Researcher: The target is an HNH endonuclease from Nostoc: MNRYYTAIAQRANHRCEYCQAPELIFNFRFEVEHIIPLFRQGENDEANLALACRSCNLRKGTRISGIVPGLNTEVSFFHPRQDKWSEHFQVDSQSGKIMGITSSGKVTIEYLEMNSASQVAARQLWIRLGLFP

The starting antibody Fv is: VH: EVQLQESGPSLVKPSQTLSLTCSVTGDSISESIVSWIRKFPGNKLEYMGYILFTGKKRYHPSLKSRISITRDTSKNQYYLQLNSVTTEDTATYYCARGLFEYWGQGTSVTVSS VL: DIVLTQSPATLSVTPGDSVSLSCRASQSVDAQAHWYQQKSHESPRLLIKYASTRNSGIPSRFSGSGSGTDFTLSINSVETEDFGMYFCQQLYGLNFTFGGGTKLEIK

Predicted structure:
Amino acid sequence: MNRYYTAIAQRANHRCEYCQAPELIFNFRFEVEHIIPLFRQGENDEANLALACRSCNLRKGTRISGIVPGLNTEVSFFHPRQDKWSEHFQVDSQSGKIMGITSSGKVTIEYLEMNSASQVAARQLWIRLGLFP
Amino acid sequence: EVQLQESGPSLVKPSQTLSLTCSVTGDSISESIVSWIRKFPGNKLEYMGYILFTGKKRYHPSLKSRISITRDTSKNQYYLQLNSVTTEDTATYYCARGLFEYWGQGTSVTVSS
Amino acid sequence: DIVLTQSPATLSVTPGDSVSLSCRASQSVDAQAHWYQQKSHESPRLLIKYASTRNSGIPSRFSGSGSGTDFTLSINSVETEDFGMYFCQQLYGLNFTFGGGTKLEIK
């Protein structure tokens, strides 16, 4: 277990800080991830750490940016410590999709694959249960 | 790794109350969504109810008048109480976590005189 | 309640055969269907989530398809360890109804 897990998970209210999935539904802890990877000279401190579900963490990998869909413009991913989630994303409660409302939000959704069929289906159920958003 | 274990009596007399405990151990997530499911003789599965990590509960309508699901988060335990049992309540009882993703071992309960 | 009807009730096969198990819902449940395997003296094991997504650790010979009312679990080249009961479950209605099961047995 990462030594920062307890503090980071509590700060995140036990939610993935990228897709907002509730950790408490899962049978395993979410991961403490470096927003700027150590490989890219990221610091190992709480200002560079986020709680992420395994899907978002795996898909993000060592990336910090991506190409805006439909354009050839590279932008940084949503940054859990520096950005406000509600300024970059919106939940469509009927479909269960997470919608990007900025270039950063859109590129994050695409590269982290936050709207796969299984994730959308899971969010639809979570919404009916009152667990998401 | 999270583990679930059901415990309680293996024999209960008709008209009595069946009380079962689900103990959750391993990686301590202090709150979770937990469901109770039973399997009748003849391999029929029946969802009984759940308790969300918010504390909200939902029961299958056929059991609503007899069932209670509660928890003690300090002990990481979840409880099933089924009142006024009959022989038709004879089943293997399971608790499951994470919206049915991980199931306990099951505990066999016979309702008989 | 949403009723799930599984067919066939029993399926007798030889190891190496490929099989398909059917689950039909009394109304649309979108993609909100799970599949479980239960062997004798074991707990149910989640195989397929949300109609088509294999659960972690499930062999690739298992696959799921369908949406709405008709769902299929396919096992490509049945192995001896696969014999047992298979159940579908709907998660659209919050009563989380299960199907009656299909017994997969050796011929």

Where do they meet?

Modeller: The site combines target helix residues, including L24, I25, S118, A121, L125, R128 and L129, with loop residues such as N27 and L131. Numbering runs sequentially along each chain, without an antibody scheme. All structures and binding changes here are computed, not measured.

Researcher: What does heavy S28Q/I33R do? In CDR-H1, the S28 backbone hydrogen-bonds to target R29, and I33 rests against target I25.

Modeller: This step is predicted to be very harmful, and no reliable pose emerges. A charge beside hydrophobic I25 may be costly, though either mutation could be responsible.

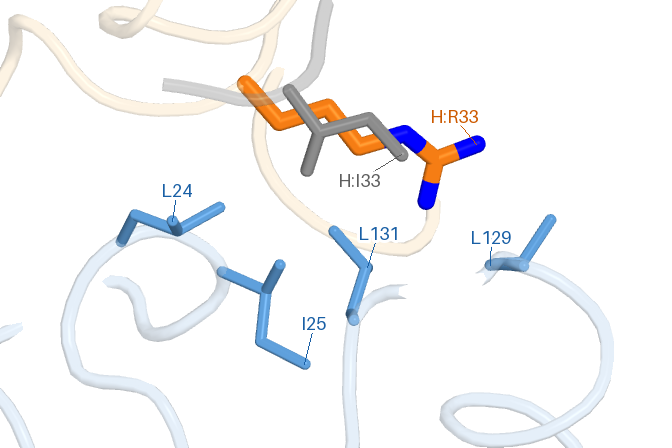
Heavy I33R near target L24, I25, L129 and L131, with the old side chain gray, the new one orange and target residues blue. Throughout, dashed lines are the polar contacts of just the one model drawn; the text follows the consensus of the predictions, so the two can differ.

Researcher: And heavy T54I with light T53V? The heavy threonine grazes target L131; the light one lies against target S118.

Modeller: The pair is predicted to be harmless, without a gain. Isoleucine settles against L131 and valine keeps the S118 contact, so extra hydrophobicity here seems to buy little. The parent sequence stays.

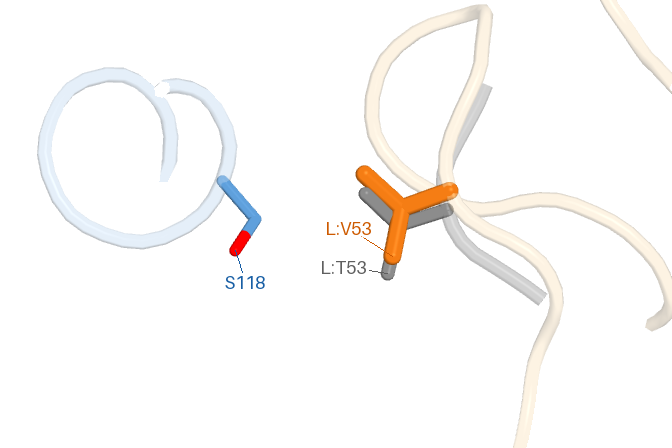
Light T53V beside target S118.

Researcher: Take heavy R97G with light Y92V. In CDR-H3, R97 hydrogen-bonds to target N27 and the F26 backbone, while the Y92 backbone bonds to target R128.

Modeller: They are predicted to be harmful. Glycine holds no lasting contact and valine only skims R128. Lost hydrogen bonds at either position could explain it.

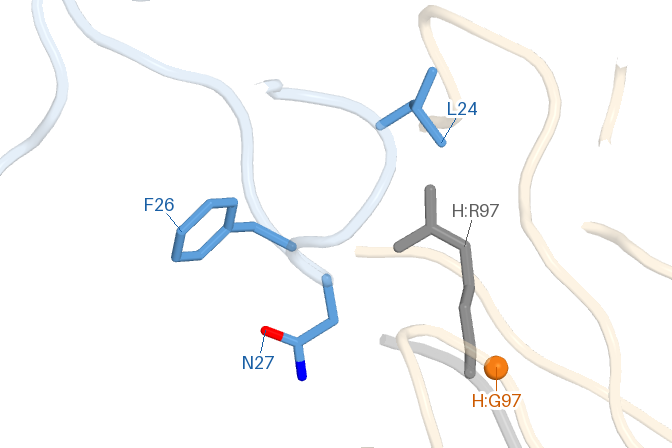
Heavy R97G with target L24, F26 and N27.

Researcher: What about heavy F53Y, whose CDR-H2 ring sits against target L24 and L131?

Modeller: That is predicted to be helpful, and it enters the parent sequence. Tyrosine meets the same leucines, so the contacts don't explain the gain. Its hydroxyl may suit a partly exposed position.

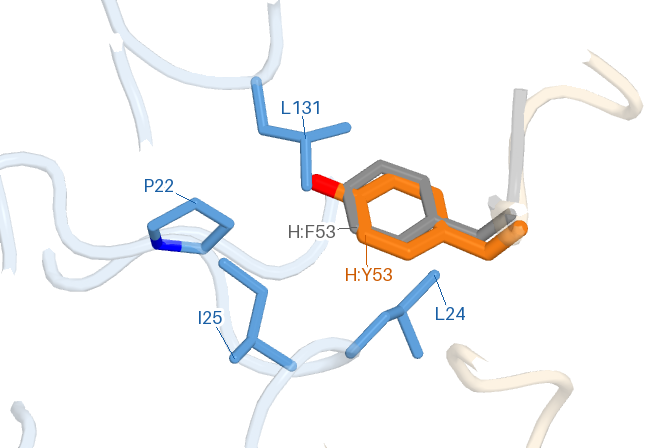
Heavy F53Y among target P22, L24, I25 and L131.

Researcher: How does heavy G98N with light Y92F fare? G98 brushes target I25 and N27, and Y92 has its backbone bond to R128.

Modeller: The combination is predicted to be severely harmful, leaving no dependable pose. This step alone cannot separate the two mutations.

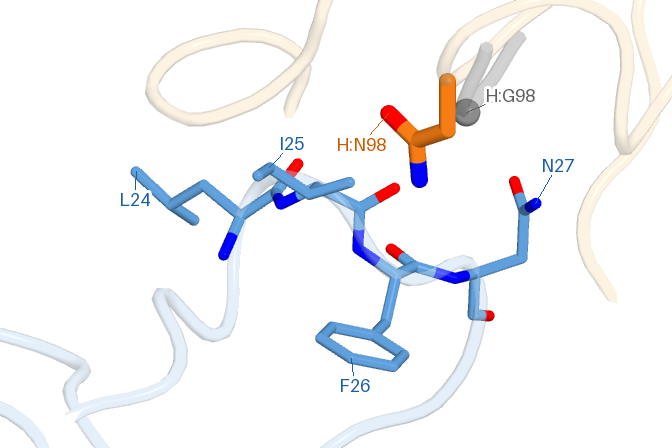
Heavy G98N overlaid on the parent's pose, near target I25, F26 and N27.

Researcher: And heavy G98N alone, replacing that light contact with I25 and N27?

Modeller: It too is predicted to be very harmful, again without a trustworthy pose, so the asparagine suffices. Glycine may allow a tight fit or backbone shape that asparagine cannot.

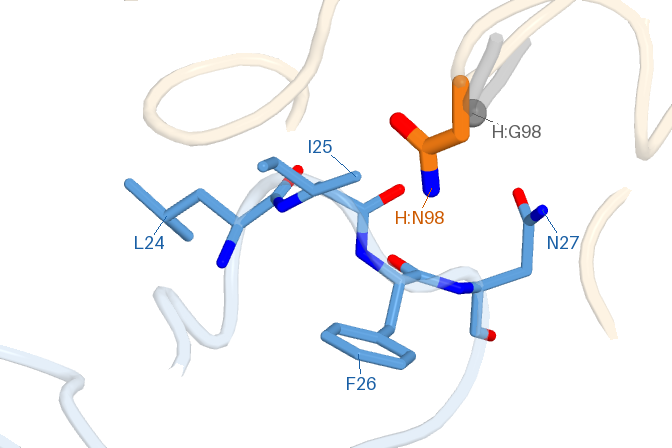
Heavy G98N superimposed on the parent's pose, with target L24, I25, F26 and N27.

Researcher: Consider light A31L/T53D. A31 in CDR-L1 has no persistent contact, and T53 in CDR-L2 touches target S118.

Modeller: This step is predicted to be helpful, and both mutations join the parent sequence. Leucine just reaches target A117 and A121, while aspartate stays against S118 and adds a hydrogen bond. A carboxylate suits a serine hydroxyl, but neither mutation is tested alone.

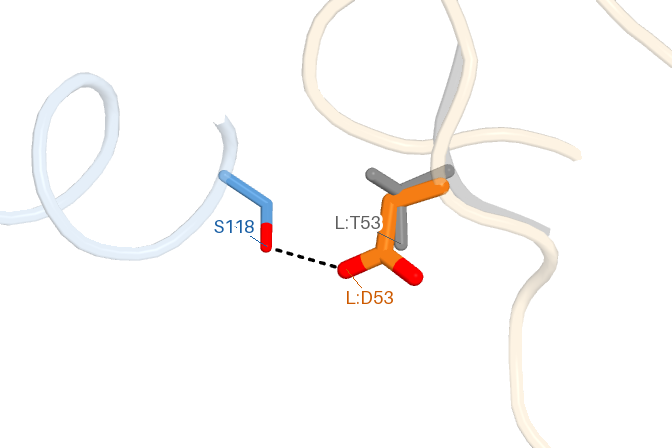
Light T53D beside target S118.

Researcher: What of heavy E31W with light Y92H? E31 grazes target L24, and Y92 bonds to R128 through its backbone.

Modeller: Together they are predicted to be harmful. Tryptophan leans on L24 and histidine keeps the backbone bond, so the contacts offer no clear reason.

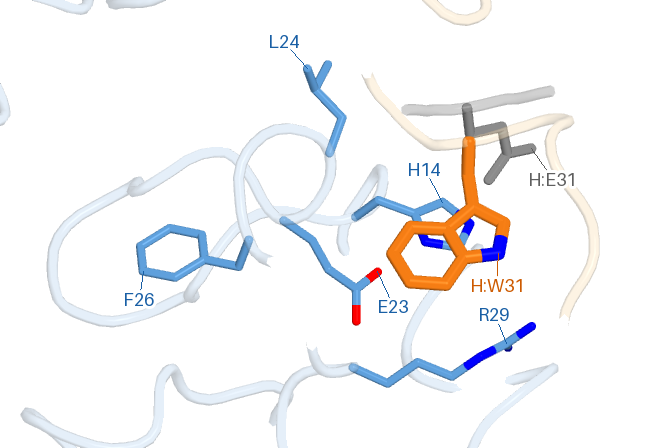
Heavy E31W near target H14, E23, L24, F26 and R29.

Researcher: Suppose we take heavy E31R/G98N, where E31 skims L24 and G98 skims I25 and N27?

Modeller: That is predicted to be harmful. Arginine lies against L24, and asparagine hydrogen-bonds to N27 and the I25 backbone. However, heavy R97 loses its backbone bond to N27 and heavy L99 leaves I25, suggesting the new contacts displace existing ones.

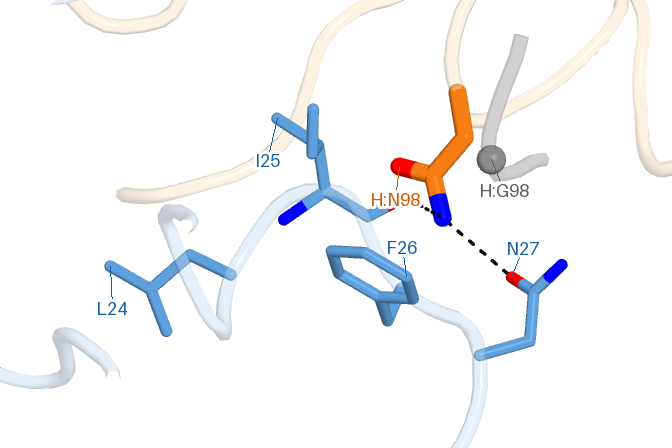
Heavy E31R/G98N, showing position 98 with target I25, F26 and N27.

Researcher: And heavy G98N with light Q32L? Besides the glycine's faint contacts, this replaces Q32, which hydrogen-bonds to target Q124, R128 and the A121 backbone.

Modeller: The pairing is predicted to be highly harmful. Leucine merely rests on A121. Asparagine meets I25 and bonds to the F26 backbone, but heavy R97 and L99 lose the same contacts as before. The costs probably add up.

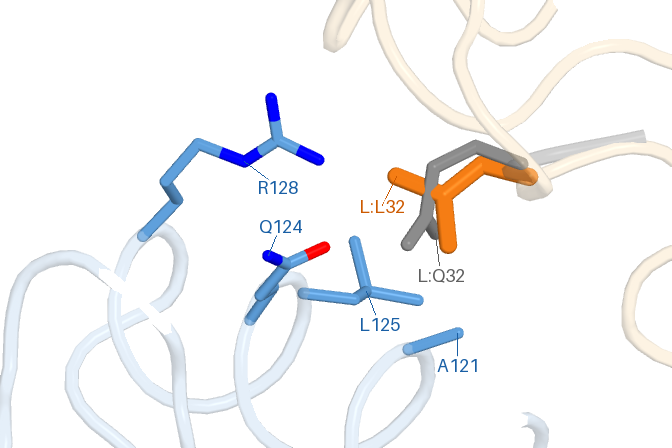
Light Q32L with target A121, Q124, L125 and R128.

Researcher: What does heavy G98N do alone in the current parent sequence, where glycine still brushes I25 and N27?

Modeller: It is predicted to be harmful here too, though less drastically. Asparagine presses on I25 and bonds to its backbone, while heavy R97 and L99 again lose those contacts. This points to the asparagine disturbing its neighbours.

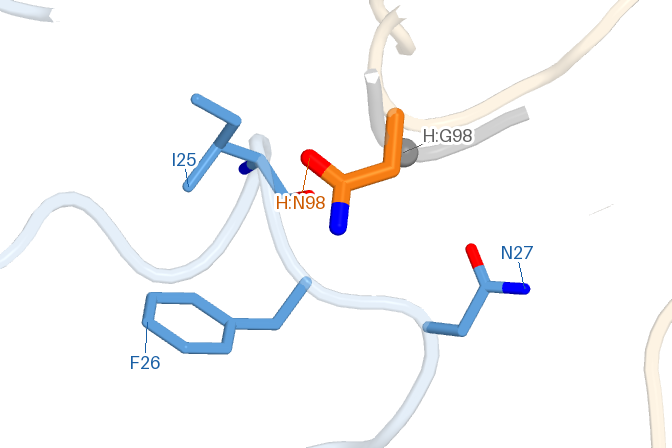
Heavy G98N beside target I25, F26 and N27.

Researcher: How about heavy S32G/G98N? S32 now only grazes target L24, and G98 is as before.

Modeller: This step is predicted to be harmful. G32 skims L24 and I25, and N98 bonds to the I25 backbone. Heavy I33 and L99 both leave I25, and heavy R97 loses its backbone bond, so a nearby glycine apparently cannot compensate.

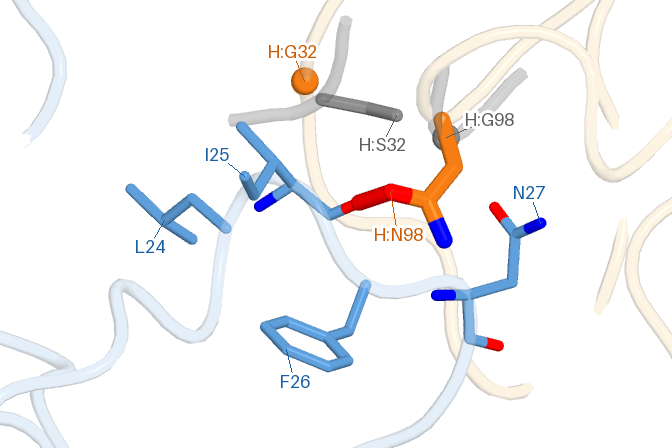
Heavy S32G/G98N with target L24, I25, F26 and N27.

Researcher: And light Q32L by itself, replacing the hydrogen-bond partner of A121, Q124 and R128?

Modeller: On its own it is predicted to be harmful. Leucine touches A121 but cannot make the amide's bonds. CDR-H1 gains backbone bonds to the target, yet heavy Y53 leaves L24 and L131, suggesting that light Q32 helps position the whole Fv.

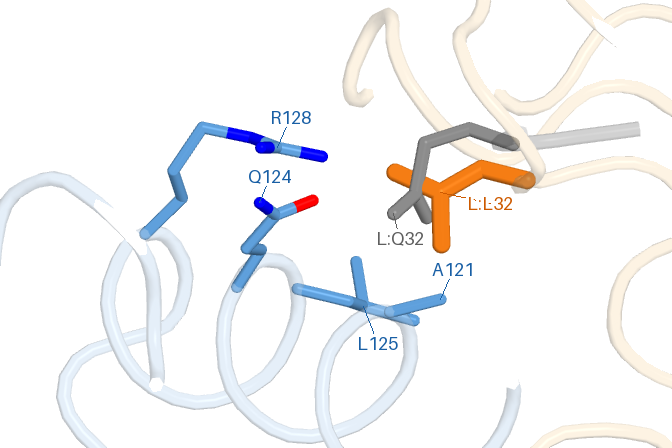
Light Q32L among target A121, Q124, L125 and R128.

Researcher: What happens with heavy Y53V/R97S? Y53 spans L24 and L131, while R97 lies against N27 and bonds to it through the backbone.

Modeller: The two are predicted to be harmful. Valine scarcely reaches L131, and serine scarcely reaches N27. Both are probably too short, though their shares are unknown.

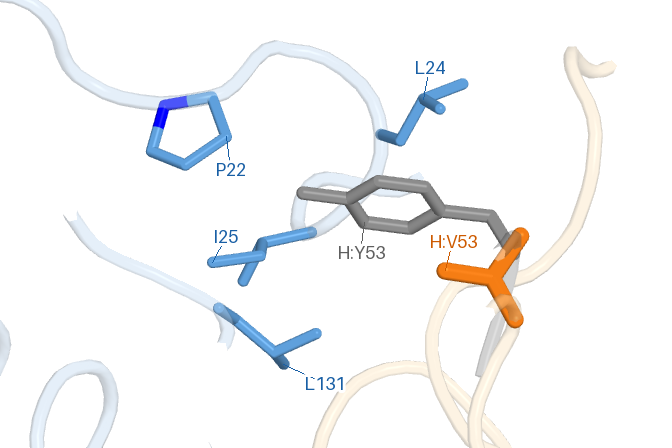
Heavy Y53V with target P22, L24, I25 and L131.

Researcher: Then light Y92F alone, where the backbone bonds to R128?

Modeller: It is predicted to be harmless, with no advantage, so the parent sequence keeps tyrosine. The backbone bond survives, and the hydroxyl seems dispensable.

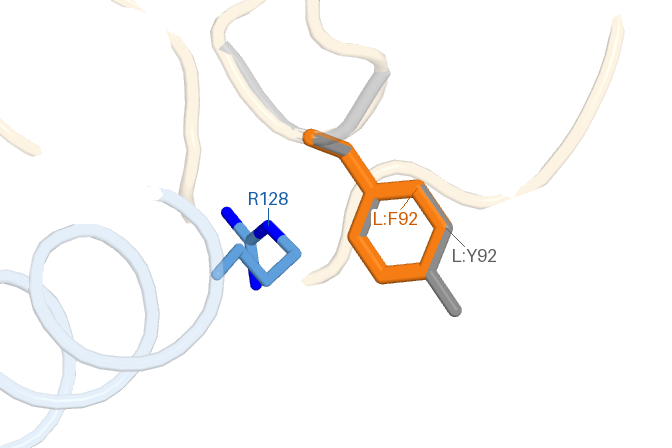
Light Y92F beside target R128.

Researcher: And heavy E31R/L99F? E31 grazes L24, and L99 nestles against target I25 and L129.

Modeller: This pair is predicted to be harmful. Arginine brushes target H14 and L24, and phenylalanine adds contacts with L125 and L131, but heavy R97 loses its backbone bond to N27. The ring may crowd the loop, although E31R could contribute.

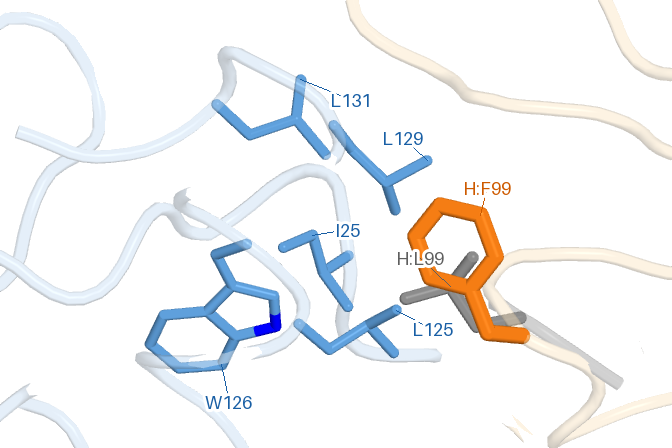
Heavy L99F among target I25, L125, W126, L129 and L131.

Researcher: Which design comes out best?

Modeller: The one carrying heavy F53Y and light A31L/T53D. Its predicted binding is far better than at the start, with a confidently modelled interface.

Its sequence is: VH: EVQLQESGPSLVKPSQTLSLTCSVTGDSISESIVSWIRKFPGNKLEYMGYILYTGKKRYHPSLKSRISITRDTSKNQYYLQLNSVTTEDTATYYCARGLFEYWGQGTSVTVSS VL: DIVLTQSPATLSVTPGDSVSLSCRASQSVDLQAHWYQQKSHESPRLLIKYASDRNSGIPSRFSGSGSGTDFTLSINSVETEDFGMYFCQQLYGLNFTFGGGTKLEIK

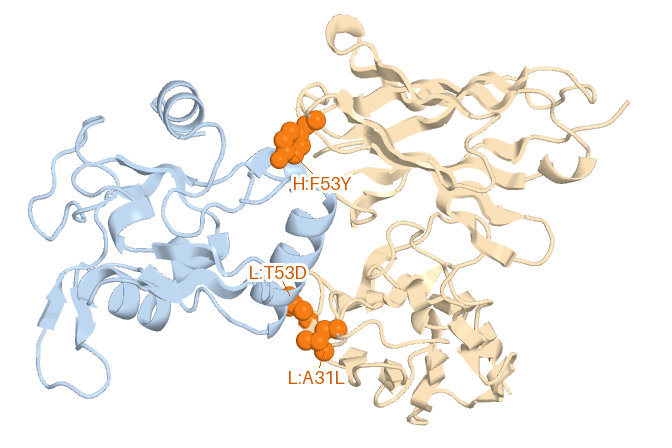
The final complex, with the target pale blue, the Fv pale orange and the changed side chains as orange spheres.

Researcher: So what does this target want?

Modeller: The predictions favor hydrophobic cover for target L24, I25, L125, L129 and L131, supplied by heavy I33, Y50, L52, Y53 and L99 and light L91 and F96. At heavy 53, tyrosine is preferred to phenylalanine.

Around that patch, they favor polar partners: light Q32 for A121, Q124 and R128, heavy R97 at N27, and the light 91 and 92 backbones for R128, with tyrosine or phenylalanine at 92. Light D53 at S118 is favored together with light L31.

They argue against asparagine replacing heavy G98 and leucine replacing light Q32. From paired mutations only, they also caution against charge at heavy 33, shortening heavy 53 or 97, and enlarging heavy 31 or 99. Extra contacts are a poor bargain when existing hydrogen bonds are lost.